# Nanobody variants against YahA

The nanobody covered a patch of YahA, a protein from Enterobacterales, made up of β-strands, their neighbouring loops and one side of a helix. This surface mixed aliphatic and aromatic side chains with amides and charged groups. All structures and outcomes described here were computed rather than measured, with the effect of each swap inferred from a predicted complex.

Target sequence: MKNMSYAEHVAQTILGQLGSQRFVVMTGAKNLAYFDDNGECGLCFQLPSYFAKNNINIVRIKLTFADDYTVTFYSKQGSRIAQISEREGIYCDQLQWLFTRETGLYTRL

Starting nanobody: QLQLVESGGGLVQAGGSMRLSCAASRNSGLNSMGWHRQAPGKQRELVAKIVLGITDYADSVKGRFTISRDNTKNTVYLQMNSLKVEDTAVYYCAADRGIFGEEYWGQGTQVTVSS

Residues were numbered sequentially along each chain, without an antibody scheme. In the starting model, the binder's CDR2 lay across the strands, placing Val51, Leu52 and Ile54 against them and pairing Asp56 with target Arg60. CDR3 set Ile99 between the target's helix and its Leu32–Tyr34 stretch, while Asn31 in CDR1 met the target's own Asn31. Each round was compared with the reference, the best design up to that point, beginning with the starting nanobody.

## 1. Val51→Leu and Gly53→Trp

Val51→Leu with Gly53→Trp made predicted binding much weaker. In the reference, Val51 rested on target Phe35 and Gly53 only grazed target Ile81. The variant could not be placed reliably. Added bulk on both sides of binder Leu52 may have crowded CDR2, and neither swap was kept.

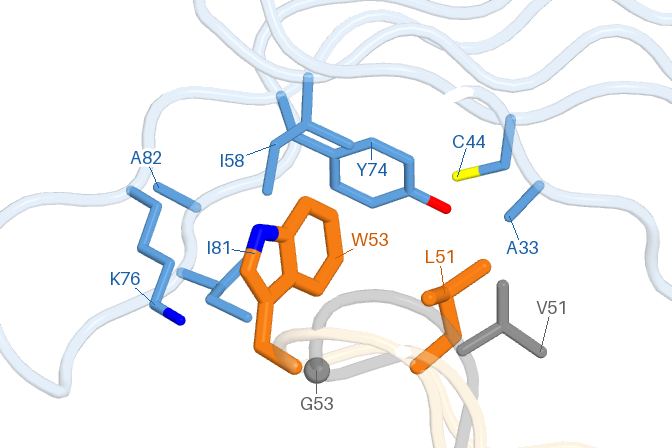
Val51→Leu and Gly53→Trp overlaid on the reference pose near target Tyr74, Lys76 and Ile81, with old side chains gray, new ones orange and target residues blue. Here and below, any dashes link polar atoms that lie close in one sampled model; a bond that most other predictions lack is treated as absent in the text.

## 2. Gly98→Ile and Ile99→Lys

Predicted binding was far weaker with Gly98→Ile and Ile99→Lys, so the reference stood. Ile99 had nestled among target Gln12, Leu32, Ala33, Tyr34 and Leu43, with a main-chain hydrogen bond to Leu32. No dependable pose emerged. Burying a charge in this largely nonpolar site was probably costly, although the new bulk at 98 could also have mattered.

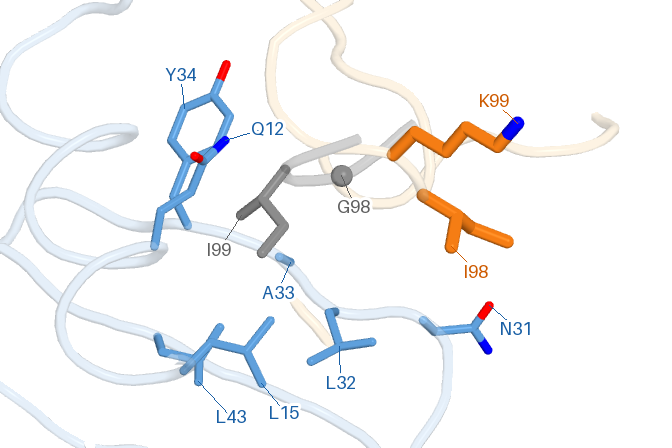
Ile99→Lys and Gly98→Ile overlaid on the reference pose beside target Gln12, Leu32, Tyr34 and Leu43.

## 3. Ile99→Phe and Glu103→Arg

Ile99→Phe and Glu103→Arg gave much weaker predicted binding and were dropped. Glu103 had hydrogen-bonded to target Tyr34 while lying near the like-charged target Glu8. Arginine could in principle have relieved that repulsion, but the complex was left uncertain. Loss of the hydrogen bond or a poorly fitting ring at 99 may have outweighed any relief.

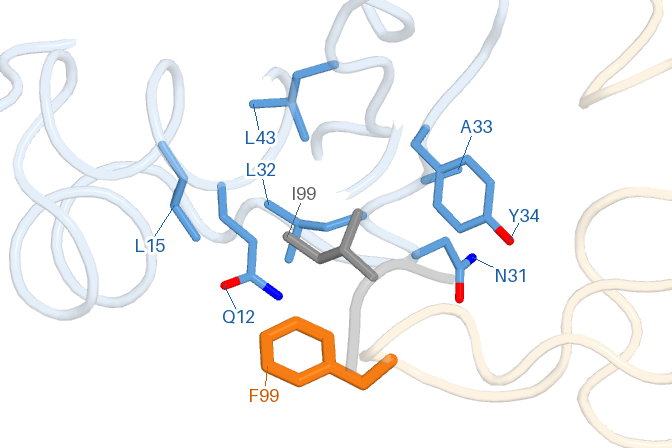
Ile99→Phe overlaid on the reference pose among target Gln12, Leu15, Leu32 and Tyr34.

## 4. Ile54→Phe and Ile99→Phe

With Ile54→Phe and Ile99→Phe, predicted binding again fell far below the reference. Ile54 had lain against target Arg60 and Tyr74, and Ile99 beside the target helix. Both swaps preserved hydrophobicity, yet no convincing arrangement was found, which suggested that shape mattered at one or both sites.

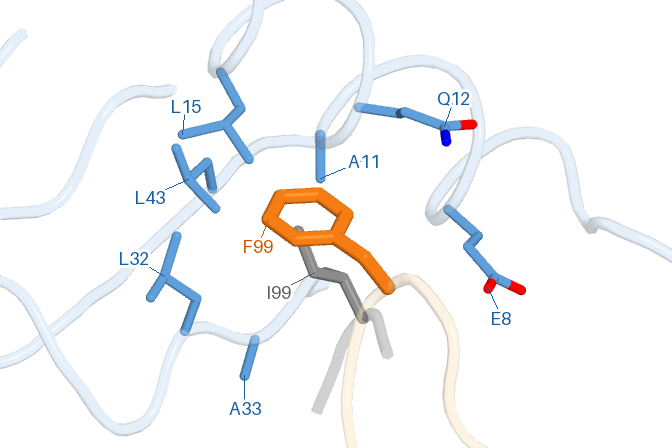
Ile99→Phe with target Glu8, Ala11, Gln12, Leu15 and Leu32.

## 5. Asp56→Lys and Gly98→Met

Pairing Asp56→Lys with Gly98→Met weakened predicted binding sharply, and both were discarded. Asp56 had sat between opposite charges on the target, close to Asp37 and salt-bridged to Arg60. Lysine might have suited the former but would have repelled the latter. With no trustworthy pose, that effect could not be separated from the loss of glycine at 98.

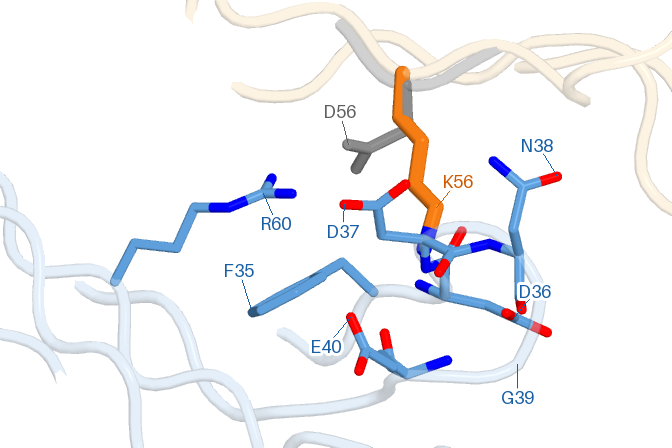
Asp56→Lys overlaid on the reference pose near target Asp36, Asp37 and Arg60.

## 6. Gly98→Val and Ile99→Trp

The variant carrying Gly98→Val and Ile99→Trp was predicted to bind much more weakly than the reference. Gly98 had skimmed target Leu32, Ala33 and Tyr34, all of which Ile99 also touched. The new contacts were unresolved, but a branched residue followed by a large indole may have kept CDR3 from approaching this stretch.

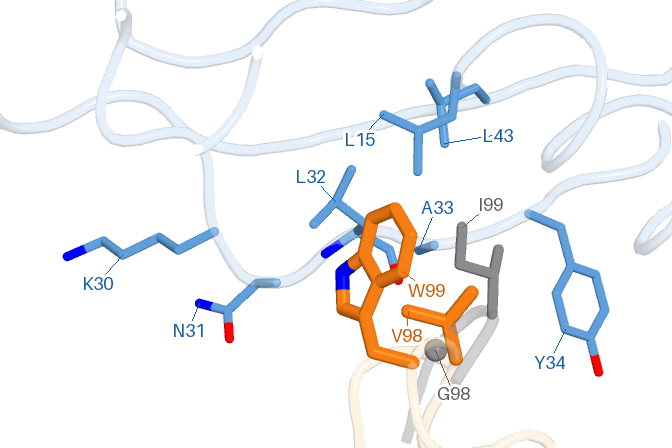
Ile99→Trp and Gly98→Val overlaid on the reference pose by target Leu15, Leu32, Ala33 and Tyr34.

## 7. Val51→Arg, Leu52→Trp and Asp56→His

Much weaker predicted binding followed Val51→Arg, Leu52→Trp and Asp56→His, and none was retained. Leu52 had fitted against target Ala33, Cys44, Phe45 and Gln46. The swaps plausibly disturbed that fit, the nonpolar contact with target Phe35 and the salt bridge to target Arg60 all at once. The binder had no well-defined position.

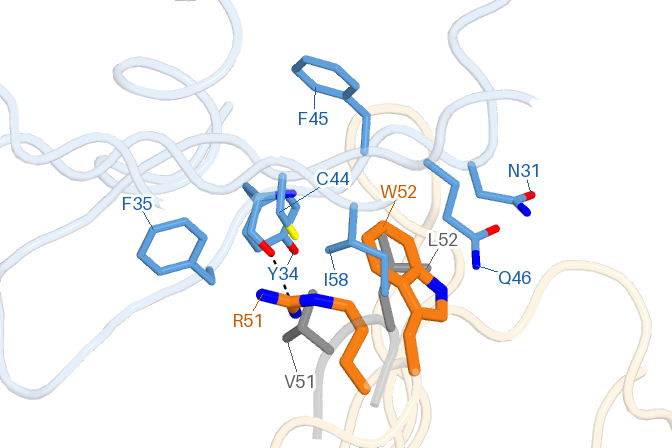
Leu52→Trp and Val51→Arg with target Phe35, Cys44, Phe45 and Gln46.

## 8. Asn31→Tyr and Gly98→Val

Asn31→Tyr plus Gly98→Val left predicted binding far weaker and the reference unchanged. Binder Asn31 had touched target Asn31 and hydrogen-bonded to the backbone of target Leu32. No reliable complex formed in the model. Tyrosine was perhaps too long to reproduce that bond, and valine may have crowded the same target segment.

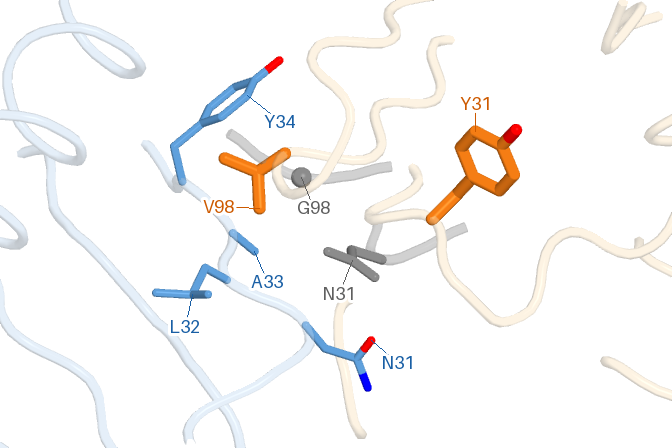
Asn31→Tyr and Gly98→Val overlaid on the reference pose along target Asn31 to Tyr34.

## 9. Leu52→Val, Tyr57→Leu and Gly98→Ala

Predicted binding weakened greatly under Leu52→Val, Tyr57→Leu and Gly98→Ala, which were set aside. Tyr57 had made a backbone hydrogen bond with target Asn38, something leucine could presumably have retained. The shorter reach of valine toward target Cys44, or a methyl group at 98, seemed likelier causes, though the pose was too uncertain to tell.

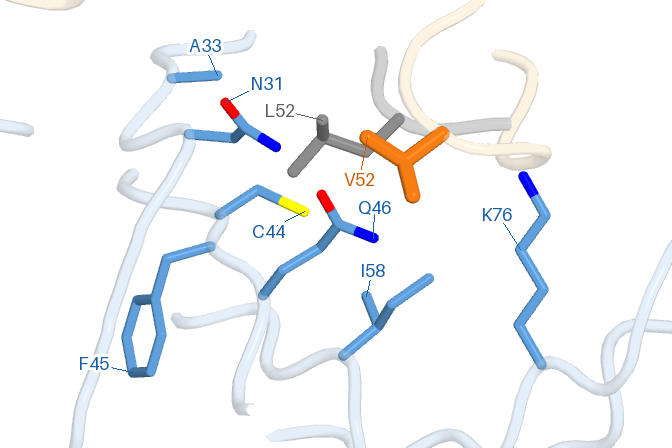
Leu52→Val overlaid on the reference pose facing target Ala33, Cys44, Phe45 and Gln46.

## 10. Asp56→Asn and Ile99→Ala

Asp56→Asn and Ile99→Ala produced far weaker predicted binding than the reference. Asparagine lacked the charge that had paired with target Arg60, and alanine lacked most of the side chain that had reached target Leu32 and Leu43. Either loss could have explained why the binder found no settled placement.

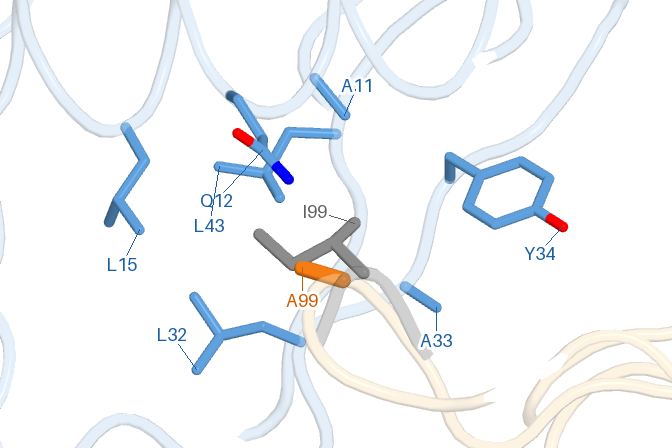
Ile99→Ala overlaid on the reference pose among target Gln12, Leu32, Tyr34 and Leu43.

## 11. Gly53→Met and Tyr57→Asn

Gly53→Met with Tyr57→Asn made predicted binding stronger, and this variant became the reference. Where glycine had only brushed target Ile81, methionine lay against target Lys76, Ser79 and Ile81. Asn57 kept the backbone hydrogen bond with target Asn38. The added packing was a plausible source of the gain, since flexible methionine can adapt where the tryptophan of round 1 perhaps could not, but neither swap was tested alone.

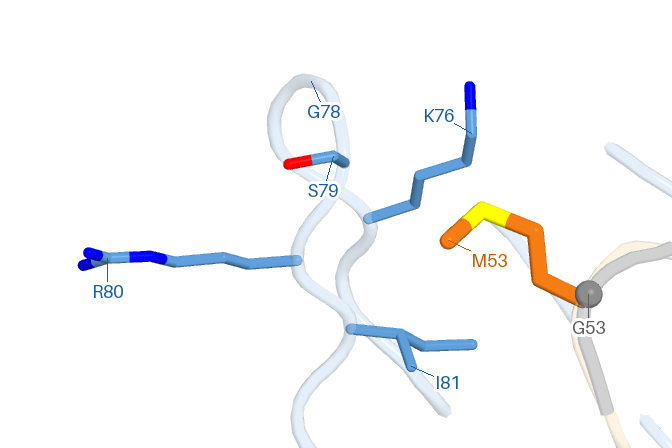
Gly53→Met with target Lys76, Ser79 and Ile81.

## 12. Asn31→Glu and Ile99→Leu

With Asn31→Glu and Ile99→Leu, predicted binding was stronger again, and both were carried forward. Leu99 kept the main-chain bond to target Leu32 and the packing against target Gln12, Leu32 and Tyr34. It exchanged target Ala33 and Leu43 for Glu8 and Ala11 on the helix and gave up a backbone bond with Gln12, which binder Phe100 now touched.

Glu31 still met target Asn31 but lost the hydrogen bond to target Leu32. A closer fit to the helix may have more than repaid these losses.

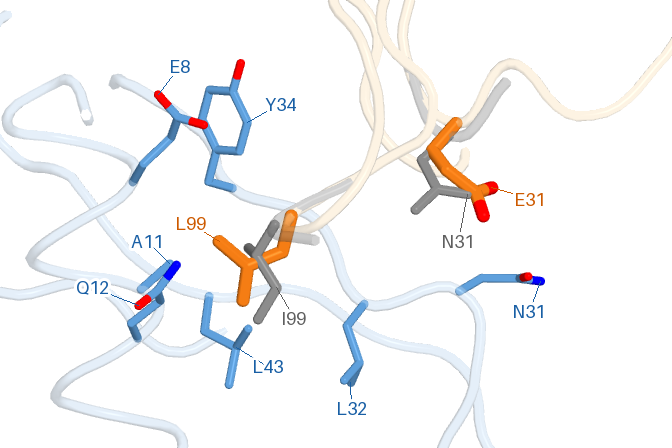
Ile99→Leu and Asn31→Glu with target Glu8, Ala11, Gln12, Asn31 and Leu32.

## 13. Glu31→Asp and Lys49→His

Glu31→Asp and Lys49→His weakened predicted binding severely and were not kept. Glu31 had rested on target Asn31, and Lys49 had scarcely reached target Tyr34. These modest contacts did not explain why the variant lacked a credible pose.

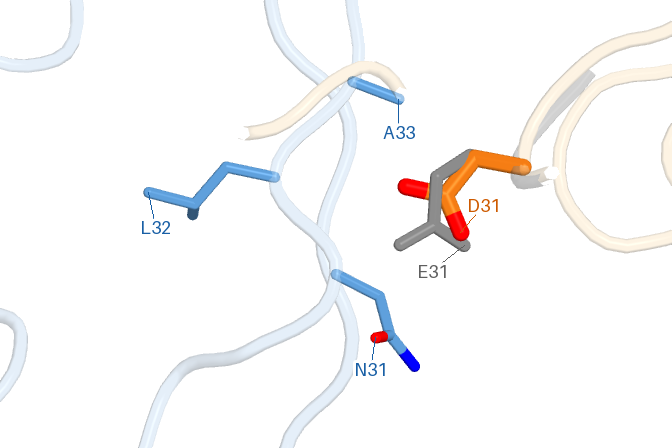
Glu31→Asp overlaid on the reference pose near target Asn31, Leu32 and Ala33.

## 14. Glu31→Asn, Asn57→Thr and Phe100→Ser

Together, Glu31→Asn, Asn57→Thr and Phe100→Ser gave stronger predicted binding and a new reference. The restored Asn31 hydrogen-bonded to the backbone of target Asn31 and Leu32, and Thr57 maintained the backbone bond with target Asn38. Ser100 replaced packing against target Gln12 and Leu15 with a hydrogen bond to Gln12 and a backbone bond with target Glu8.

Elsewhere, binder Leu52 regained contact with target Ala33, and binder Asp56 picked up target Asp36. The new hydrogen bonds may have helped, but the gain belonged to the three swaps jointly.

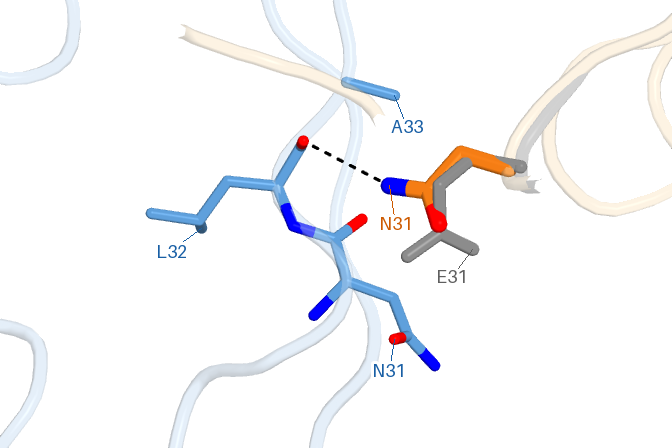
Glu31→Asn with target Asn31, Leu32 and Ala33.

## 15. Asn31→Arg and Leu99→Ile

Predicted binding became much weaker with Asn31→Arg and Leu99→Ile, so the reference held. Asn31 had bonded to the target backbone and Leu99 had reached the target helix, whereas the variant's contacts could not be established. Because earlier references had accommodated Ile99, suspicion fell more on the long, charged arginine, though its effect was not isolated.

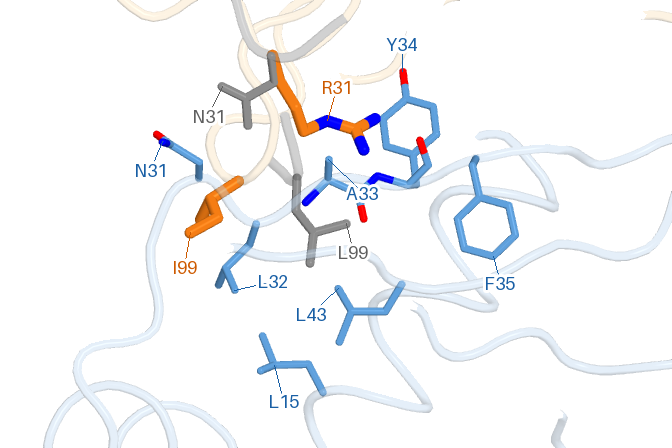
Leu99→Ile and Asn31→Arg overlaid on the reference pose by target Asn31, Leu32, Tyr34 and Leu43.

## 16. Ile54→Leu and Asp56→Glu

Ile54→Leu and Asp56→Glu led to far weaker predicted binding and were dropped. Leu54 still touched target Tyr74 and Ile81 but no longer Arg60. Glu56 preserved the salt bridge to target Arg60 and stayed near target Asp37, yet lost target Asp36, while binder Met53 came away from Ile81. Even small changes in branching and length seemed enough to loosen CDR2 packing.

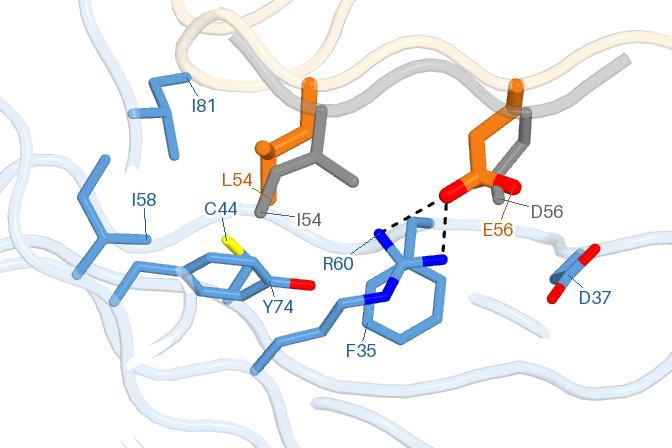
Asp56→Glu and Ile54→Leu with target Asp37, Arg60, Tyr74 and Ile81.

## 17. Met53→Gly and Ser100→Phe

Met53→Gly with Ser100→Phe left predicted binding essentially unchanged, and the reference was retained. Glycine gave up the packing around target Lys76, Ser79 and Ile81, while Phe100 traded serine's hydrogen bonds for contact with target Gln12 and Leu15. Binder Asp96 gained a hydrogen bond to target Tyr34, and the two Asn31 residues no longer packed together. Either the changes offset each other, or Met53 and Ser100 contributed less than their contacts suggested.

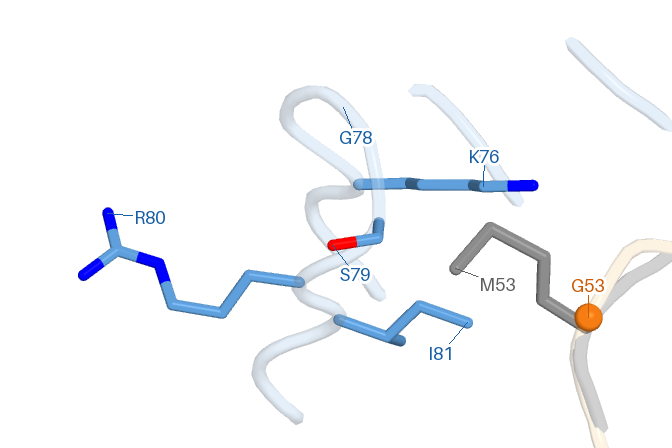
Met53→Gly with target Lys76, Ser79 and Ile81.

## 18. Lys49→Met and Leu52→Val

For Lys49→Met and Leu52→Val, predicted binding was much weaker than for the reference. Lys49 had made only glancing contact with target Tyr34, whereas Leu52 had sat against target Ala33 and Cys44 to Gln46. As in round 9, a variant with Val52 could not be positioned with confidence. This hinted that leucine's length mattered, although the other variant altered at 49 had also fared poorly.

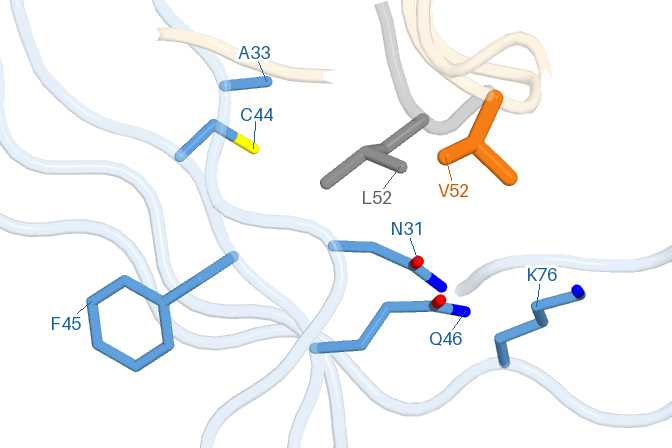
Leu52→Val overlaid on the reference pose beside target Ala33, Cys44, Phe45 and Gln46.

## 19. Leu99→Phe and Gly101→Thr

Leu99→Phe and Gly101→Thr made predicted binding far weaker, and neither was adopted. Phe99 left the site beside the helix and lay against target Cys44 and Ile58, while position 101 had no steady contact before or after. Binder Asn31 lost its bond to the backbone of target Asn31, and binder Leu52 and Asp96 lost their packing against target Ala33 and Tyr34, respectively. The binder appeared to have shifted, perhaps because the ring did not fit leucine's place.

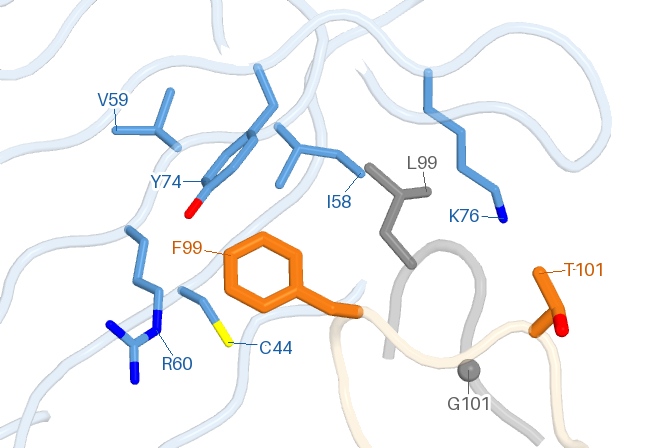
Leu99→Phe and Gly101→Thr, with the old binder overlaid on the new pose, near target Cys44, Ile58, Arg60 and Tyr74.

## The best design and what the predictions favored

The design from round 14 was the best overall. It differed from the start by Gly53→Met, Tyr57→Thr, Ile99→Leu and Phe100→Ser, and had much stronger predicted binding and a confidently modelled interface.

Final nanobody: QLQLVESGGGLVQAGGSMRLSCAASRNSGLNSMGWHRQAPGKQRELVAKIVLMITDTADSVKGRFTISRDNTKNTVYLQMNSLKVEDTAVYYCAADRGLSGEEYWGQGTQVTVSS

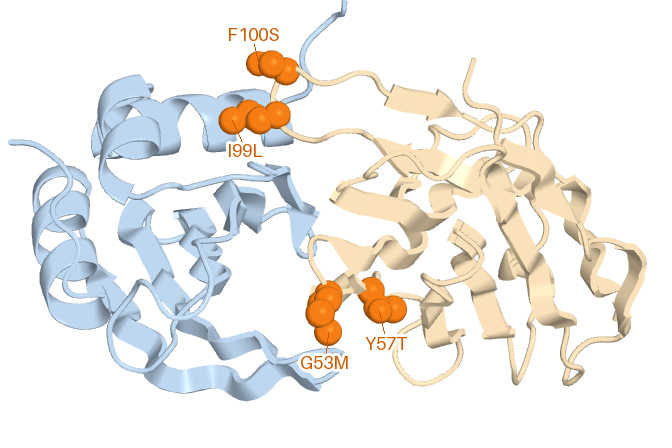
The whole final complex, with the target pale blue, the binder pale orange and side chains that differ from the start as orange spheres.

Every round combined swaps, so preferences at single positions remained inferences. In CDR3, the predictions favored a medium aliphatic side chain at 99, with leucine in the best designs, between the target's helix and its Leu32 and Tyr34. Glycine was favored next to it at 98. In CDR1, asparagine at 31 suited the exposed target backbone, though glutamate was tolerated.

Across the strands, the predictions favored binder Val51, Leu52 and Ile54 for close nonpolar packing, and the short acid Asp56 opposite target Arg60. Framework Leu46 and Asp59 met target Asp36 and Asn38, and binder Asp96 and Glu103 met target Tyr34. There was more latitude at binder position 53 (glycine or methionine), at 100 (phenylalanine or serine) and at 57, where tyrosine, asparagine and threonine all kept the backbone bond.

The changes to avoid, on these predictions, were an aromatic, charged or very small residue at 99, any side chain at 98, a bulky residue at 31, and any departure from the size, branching or charge of binder residues 51, 52, 54 and 56.